The target is a DUF1828 domain-containing protein from Lactobacillales.

Target sequence: MNIEVIQTDALDELNDMMAFWYLPDEKIISDDGWTYHEVYEETPQTEELAIRCCERFFCEFYQAEKEFIYRLKDNEDKETGITRLIQAITMFNTLYFK

Starting antibody Fv, numbered sequentially along each chain: VH: EVQLVQSGAEVKKPGASVKVSCKASGYTSKIRRIHWVRQAPGQGLEWIGGIRTFSGRAFYRRKFQGRVTMTADTSTSTVYMELSSLRSEDTAVYYCARFATLVYDPRDYWGQGTLVTVSS VL: DVQVTQSPSSLSASVGDRVTITCRSSQSLVYYYGINVLSWYLHKPGKAPQLLIYEASNRASGVPDRFSGSGSGTDFTLTISSLQPEDFATYYCQQGLDSPLTFGQGTKVEIK

Predicted starting complex, target first:
Amino acid sequence: MNIEVIQTDALDELNDMMAFWYLPDEKIISDDGWTYHEVYEETPQTEELAIRCCERFFCEFYQAEKEFIYRLKDNEDKETGITRLIQAITMFNTLYFK
Amino acid sequence: EVQLVQSGAEVKKPGASVKVSCKASGYTSKIRRIHWVRQAPGQGLEWIGGIRTFSGRAFYRRKFQGRVTMTADTSTSTVYMELSSLRSEDTAVYYCARFATLVYDPRDYWGQGTLVTVSS
Amino acid sequence: DVQVTQSPSSLSASVGDRVTITCRSSQSLVYYYGINVLSWYLHKPGKAPQLLIYEASNRASGVPDRFSGSGSGTDFTLTISSLQPEDFATYYCQQGLDSPLTFGQGTKVEIK
């Protein structure tokens, strides 16, 4: 029944530190849709970009909620998932916001 | 166990607004998303939009954009849907729901429904 | 947007009959790991919709085993193996892959 906020040192496109939500019962780390909320216009191309960025770093783009997530494997350190999410989000921001 | 309890039935005139509440109880920390669905008489189920309960950010079906506002009050575990500029075709039962189609939680929860009647 | 279409729109059947309802999606509903994000709901007047099947083929908790779901990609089927008096209702498929989330138009099942 616990959700943990994870504050990171990683910077987003606006030089704000990224934060994630950790859901330990579900073994999921999520940006709660924060990244995709910043796109100017939602198009199939921006969704496809998010999907490609996520796939490169073993993340998922959950299209129903427009959110970047990492699903932890059994016994996987959550720090690995945090790193993978930072990588996927950074790649998306770089390619989308140029 | 999570339960969603909605506010009571409403009767409104065309042009007015209605605000329906949806209060969560139980394991409410697992409710990160609330969706709103309606059913007009003789019609099927229609998705209106959804809200992320932690951030309060909402996403609406385009046909409702500009007329619907969803808000969340995390201190009371309550979500609100307000529909403005009401028309007779907005007469429907309105449901709040948490869908089981989320890959990381296979359970669904639905409110009991709120009848909104729009009549002259 | 992803659209889902049900067939038939209505049917009449007797207790004990086998009932089959189909749902076709305008796009593949396959998510990561081969998961098909399609749900089936039962809806009776005056009650909230009830989840029967999630991820195309998984029965929700407490749902009798006479209900089964099958299909993948764009074509899905709900089967009721032996219709019971409590099964007269309207049935909806719902895609949960991509927002806006969408429901089929419904299939009304009437007991003769």

All structures and outcomes here are computational predictions, not measurements.

## Trial 1: CDR-L1 and CDR-L3

Light-chain Y31R/S99T brings a large predicted loss in affinity, so the starting design remains the incumbent. Light-chain Y31 hydrogen-bonds to target E60 and rests against E60 and Y62, while light-chain S99 touches target A64. The variant cannot be placed reliably, leaving its contacts unknown.

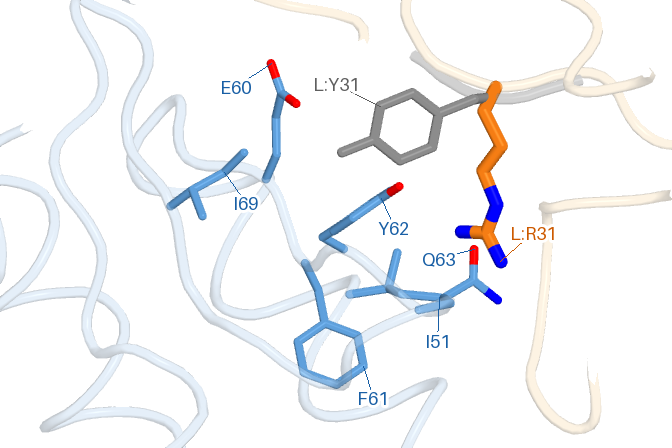
Light-chain Y31R overlaid on the earlier pose, with the old side chain gray, the new one orange and target residues, including E60 and Y62, blue. The close-ups each come from a single predicted structure, whose polar contacts are dashed; the discussion ignores those that don't recur across predictions.

## Trial 2: CDR-H2 and CDR-L3

Modelled binding with heavy-chain R57Y and light-chain S99L resembles that of the incumbent, which stays. The tyrosine covers target W34 and H37 as the arginine did. The leucine reaches target K66 as well as A64, without evident net benefit.

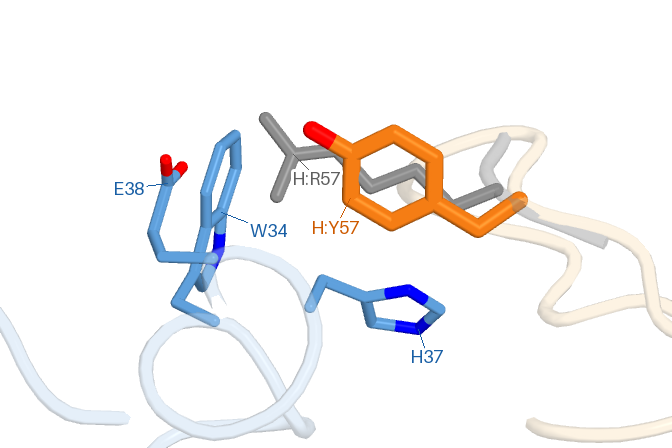
Heavy-chain R57Y beside target W34, H37 and E38.

## Trial 3: CDR-H1 and CDR-H3

Heavy-chain R33T/T101D is predicted to enhance affinity and becomes the incumbent. Heavy-chain R33 forms salt bridges with target D32, E65 and E67; threonine just hydrogen-bonds to E65, and heavy-chain R52 takes over the bridges. One arginine may be enough at this spot. The new aspartate also hydrogen-bonds to target Y62, so either replacement could account for the gain.

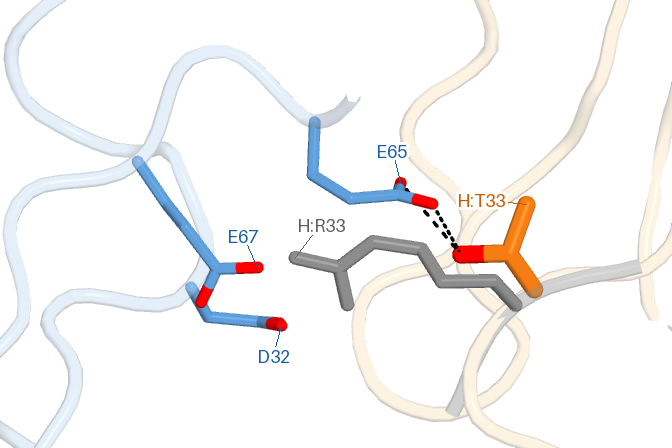
Heavy-chain R33T beside target D32, E65 and E67.

## Trial 4: CDR-H3 and CDR-L3

For heavy-chain Y104R with light-chain L97E, the prediction is strongly unfavorable. In the retained incumbent, the tyrosine lies against target L23, I28 and Y62 and hydrogen-bonds to E67, while the leucine pairs with target A64 through the backbone. No dependable pose emerges, though a charge may suit the tyrosine's partly hydrophobic site poorly.

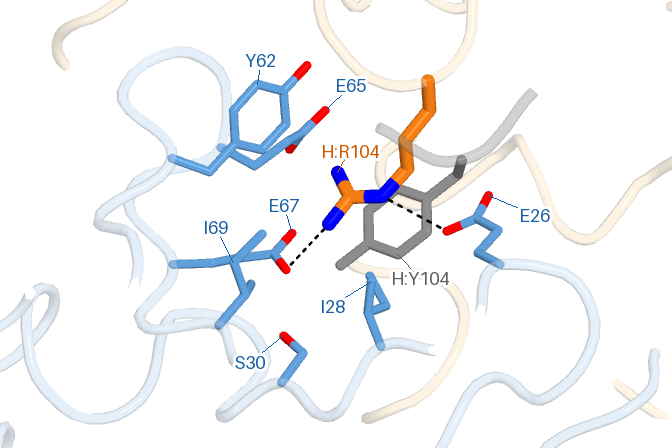
Heavy-chain Y104R with target I28, Y62 and E67.

## Trial 5: CDR-H3 and CDR-L1

Heavy-chain D101G with light-chain Y31H is expected to make a far worse binder and is dropped. The replaced aspartate and tyrosine hydrogen-bond to target Y62 and E60, respectively. Both changes may loosen the hold on that strand, but the variant's placement is too uncertain to tell.

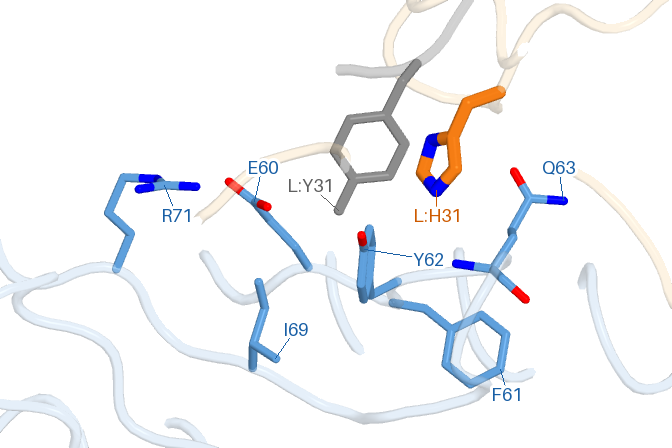
Light-chain Y31H with target E60, F61 and Y62.

## Trial 6: CDR-H2 and CDR-L1

The variant with heavy-chain S55A and light-chain Y31L is predicted to bind far less tightly than the incumbent. The pose shifts: the alanine meets target W34, and the leucine touches target Q63 instead of E60 and Y62. Leucine cannot supply the tyrosine's hydrogen bond, which plausibly contributes. Neither replacement is kept.

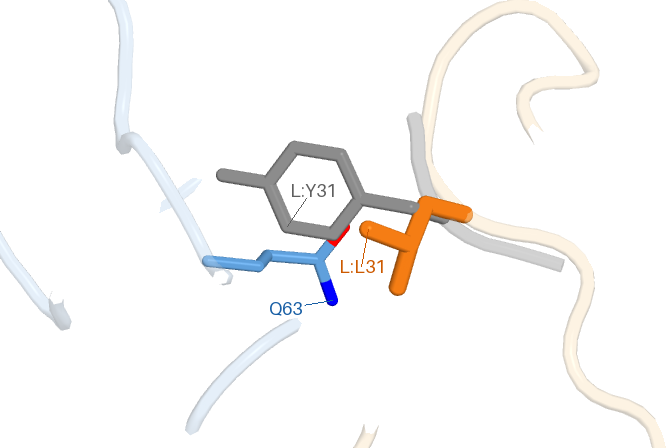
Light-chain Y31L near target Q63, with the old binder overlaid on the new pose.

## Trial 7: CDR-H1

After heavy-chain S29M, the binder shows a computed gain in affinity and becomes the incumbent. The serine touches target I3, whereas the methionine finds no stable partner, and heavy-chain F54 loses contact with target W21. The contacts do not explain this gain.

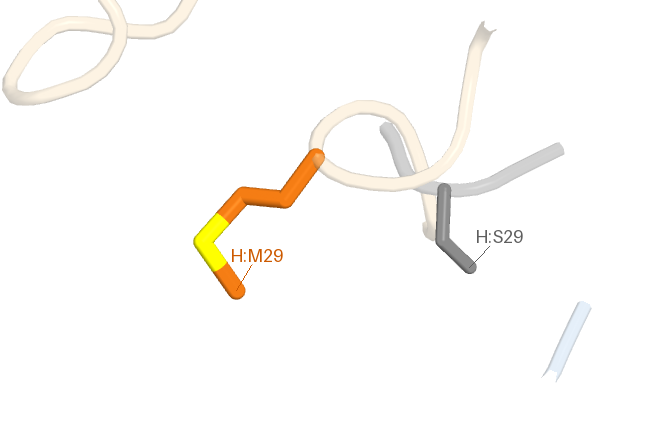
Heavy-chain S29M, with the old binder overlaid on the new pose and no target residue close enough to draw.

## Trial 8: CDR-H1 and CDR-H3

Predicted binding by heavy-chain R32Y/L102P surpasses that of the incumbent, and both replacements carry forward. The arginine's salt bridges to target D32 and E67 give way to a tyrosine that lies against target I3 and L23 and hydrogen-bonds to E26. The proline stays on target Y62 and adds a backbone hydrogen bond to R71. Better hydrophobic coverage and a stiffer loop could each help.

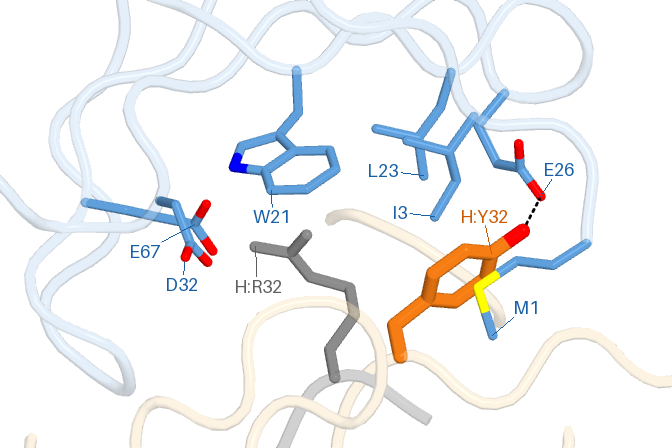
Heavy-chain R32Y among target I3, L23, E26, D32 and E67.

## Trial 9: CDR-H2 and CDR-L3

Heavy-chain R52N with light-chain L97F diminishes modelled affinity and is not kept. Asparagine offers a hydrogen bond to target D32 in place of salt bridges to D32, E65 and E67. The phenylalanine preserves the backbone bond to target A64 and adds contact with Q63, making the lost charge the likelier cause.

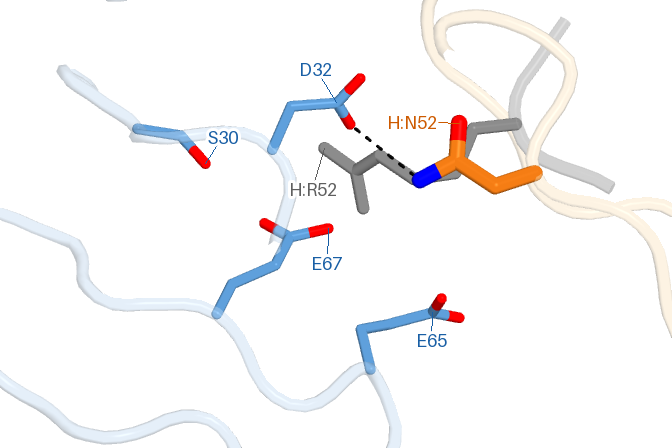
Heavy-chain R52N beside target D32, E65 and E67.

## Trial 10: CDR-L1

Light-chain Y33H has no appreciable predicted effect on binding, and the incumbent stays. Histidine hydrogen-bonds to target E60 just as tyrosine does, suggesting that either polar ring serves here.

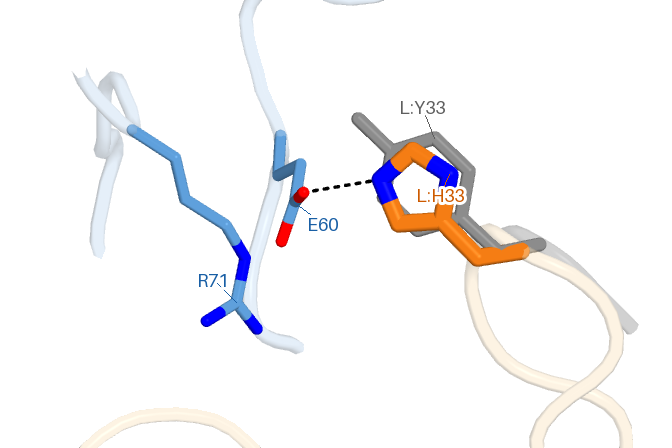
Light-chain Y33H beside target E60 and R71.

## Trial 11: CDR-H2

Heavy-chain R52N alone is expected to give a worse binder and is dropped. Again, the salt bridges to target D32, E65 and E67 give way to a hydrogen bond with D32. This isolates the replacement as harmful, probably because a short, neutral side chain cannot span or balance the acidic cluster.

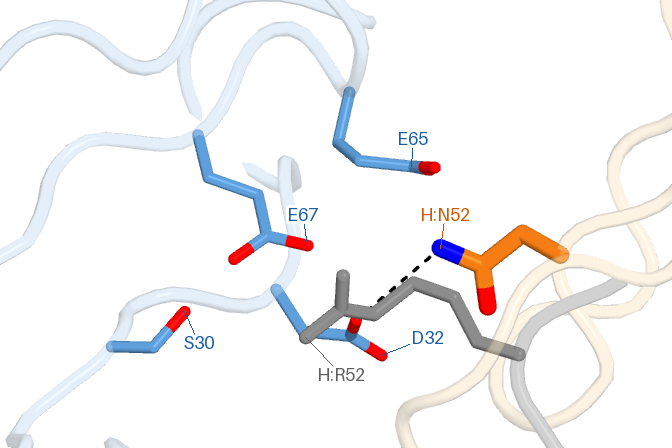
Heavy-chain R52N with target S30, D32, E65 and E67.

## Trial 12: CDR-H1 and CDR-L3

With heavy-chain T33H and light-chain S99Y, the antibody is predicted to bind much less tightly, so the incumbent stands. The histidine hydrogen-bonds to target E67 rather than E65. The tyrosine leans on target K66, giving up the serine's bond to the A64 backbone. Larger rings may fit poorly around this target loop, though their effects are not separated.

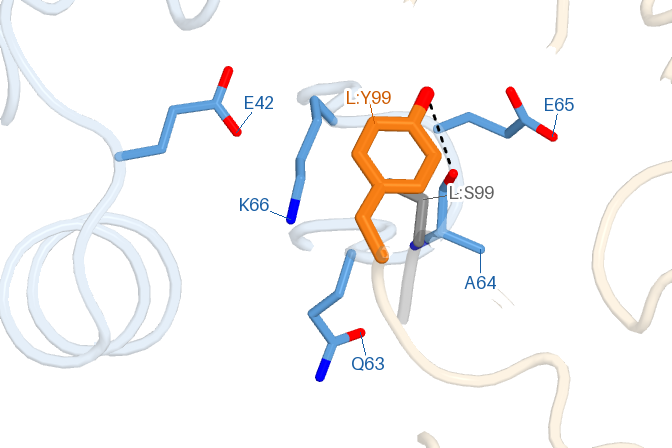
Light-chain S99Y beside target A64, E65 and K66.

## Trial 13: CDR-H3

After heavy-chain V103I, computed affinity is on a par with the incumbent's, and valine stays. Both side chains sit against target Y62 and I69, although the backbone bond to target R71 disappears. The patch seems to accept an extra methyl group without rewarding it.

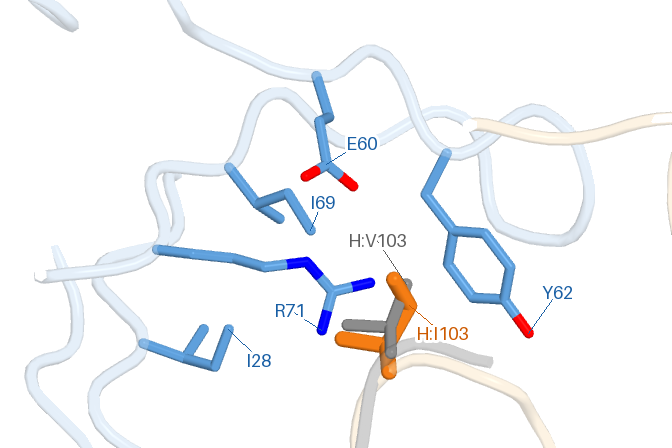
Heavy-chain V103I beside target Y62, I69 and R71.

## Trial 14: CDR-H3 and CDR-L3

Modelled binding with heavy-chain Y104L and light-chain G96S trails that of the incumbent, which is retained. The leucine only grazes target L23 and I28 and lacks the tyrosine's hydrogen bond to target E67. The serine, like the glycine, hardly reaches target A64, so losing the tyrosine probably matters more.

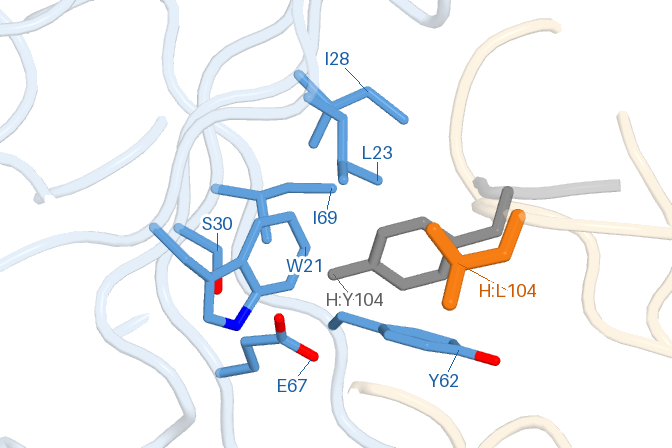
Heavy-chain Y104L among target L23, I28 and E67.

## Trial 15: CDR-H1

Heavy-chain M29S/K30I seems to leave predicted affinity intact, and the incumbent is unchanged. Isoleucine forfeits the lysine's salt bridges to target D25 and E26, while serine, like methionine, only brushes target M1. Those bridges may be dispensable, but the contacts do not explain why undoing heavy-chain S29M carries no net cost here.

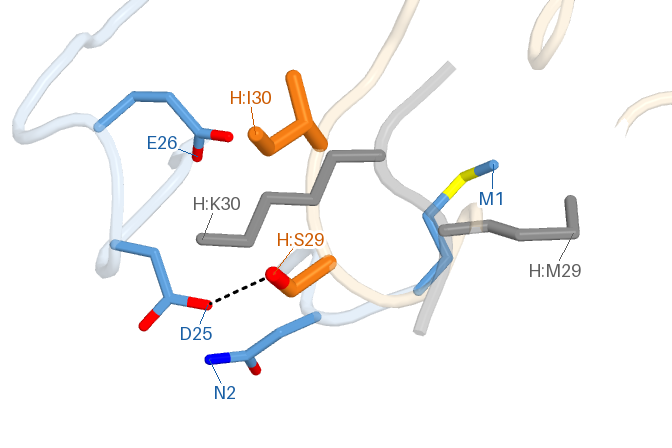
Heavy-chain M29S/K30I near target M1, N2, D25 and E26.

## Trial 16: CDR-L1 and CDR-L3

Light-chain Y31H/D98Y is computed to be highly unfavorable and is discarded. In a shifted pose, the histidine meets target Q63 rather than E60 and Y62. The new tyrosine touches target P44, and the aspartate's salt bridge to target K66 is gone. Either loss could dislodge the light chain.

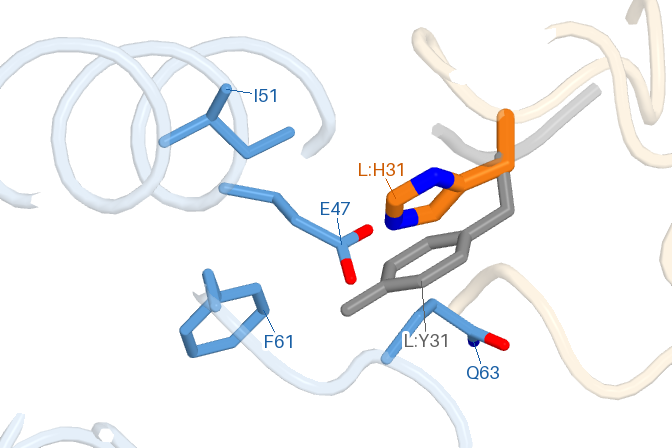
Light-chain Y31H near target F61 and Q63, with the old binder overlaid on the new pose.

## Trial 17: CDR-H1 and CDR-H2

Heavy-chain I31V/F54Q yields a worse predicted binder and is not adopted. The phenylalanine covers target M1, I3 and W21, whereas glutamine keeps only W21. The valine picks up target M1, I3 and L23, but this may not make up for putting a polar amide on a hydrophobic patch.

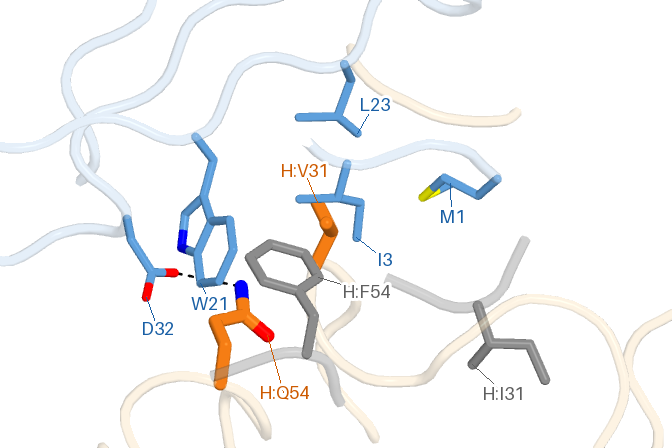
Heavy-chain I31V/F54Q beside target M1, I3, W21 and L23.

## Trial 18: CDR-H2 and CDR-H3

Heavy-chain R57E/P102L is expected to bind far less tightly than the incumbent and is dropped. The glutamate hydrogen-bonds to target H37, abandoning the arginine's bonds to the backbone of target D32 and E65. The leucine lacks the proline's backbone bond to target R71. Repulsion from the acidic cluster and a looser loop may both contribute.

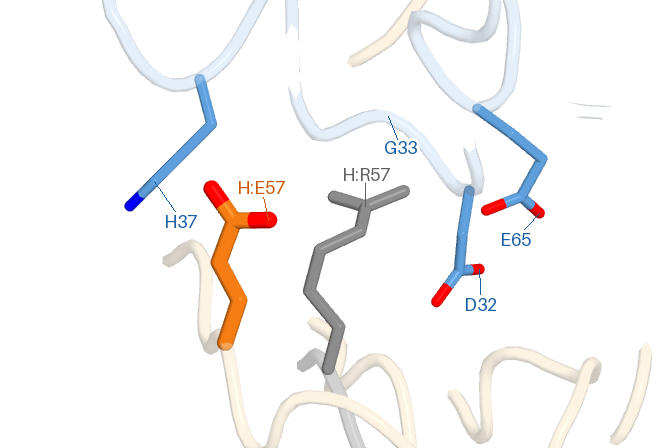
Heavy-chain R57E beside target D32, H37 and E65.

## What the target wants

The best design comes from trial 8 and carries heavy-chain S29M/R32Y/R33T/T101D/L102P. It is predicted to bind far better than the start, with a confidently modelled interface.

Final sequence: VH: EVQLVQSGAEVKKPGASVKVSCKASGYTMKIYTIHWVRQAPGQGLEWIGGIRTFSGRAFYRRKFQGRVTMTADTSTSTVYMELSSLRSEDTAVYYCARFADPVYDPRDYWGQGTLVTVSS VL: DVQVTQSPSSLSASVGDRVTITCRSSQSLVYYYGINVLSWYLHKPGKAPQLLIYEASNRASGVPDRFSGSGSGTDFTLTISSLQPEDFATYYCQQGLDSPLTFGQGTKVEIK

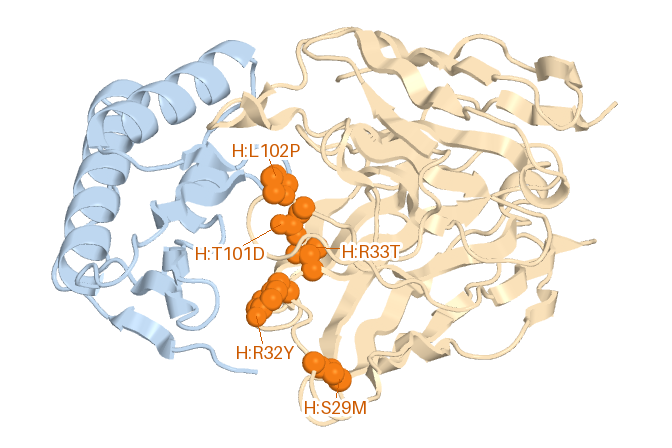
The final complex, with the target pale blue, the binder pale orange and side chains that differ from the start as orange spheres.

The predictions favor a long, positive side chain at heavy-chain 52, facing target D32, E65 and E67. Mostly from paired replacements, they also favor aromatics around that cluster: heavy-chain Y32 and F54 on the hydrophobic surface around target I3, heavy-chain Y104 on target L23, I28 and E67, and light-chain Y31 on target E60 and Y62.

Small hydroxyl residues appear to suit heavy-chain 33 and light-chain 99, as proline suits heavy-chain 102 and valine or isoleucine suits heavy-chain 103. Heavy-chain M29 helps for reasons the contacts leave unclear.

The predictions argue against neutralizing heavy-chain R52 and, less directly, against an acid at heavy-chain 57 or bulky rings at both heavy-chain 33 and light-chain 99. Light-chain Y31 is best left alone: every variant replacing it is predicted to be far worse, although each also carries another replacement.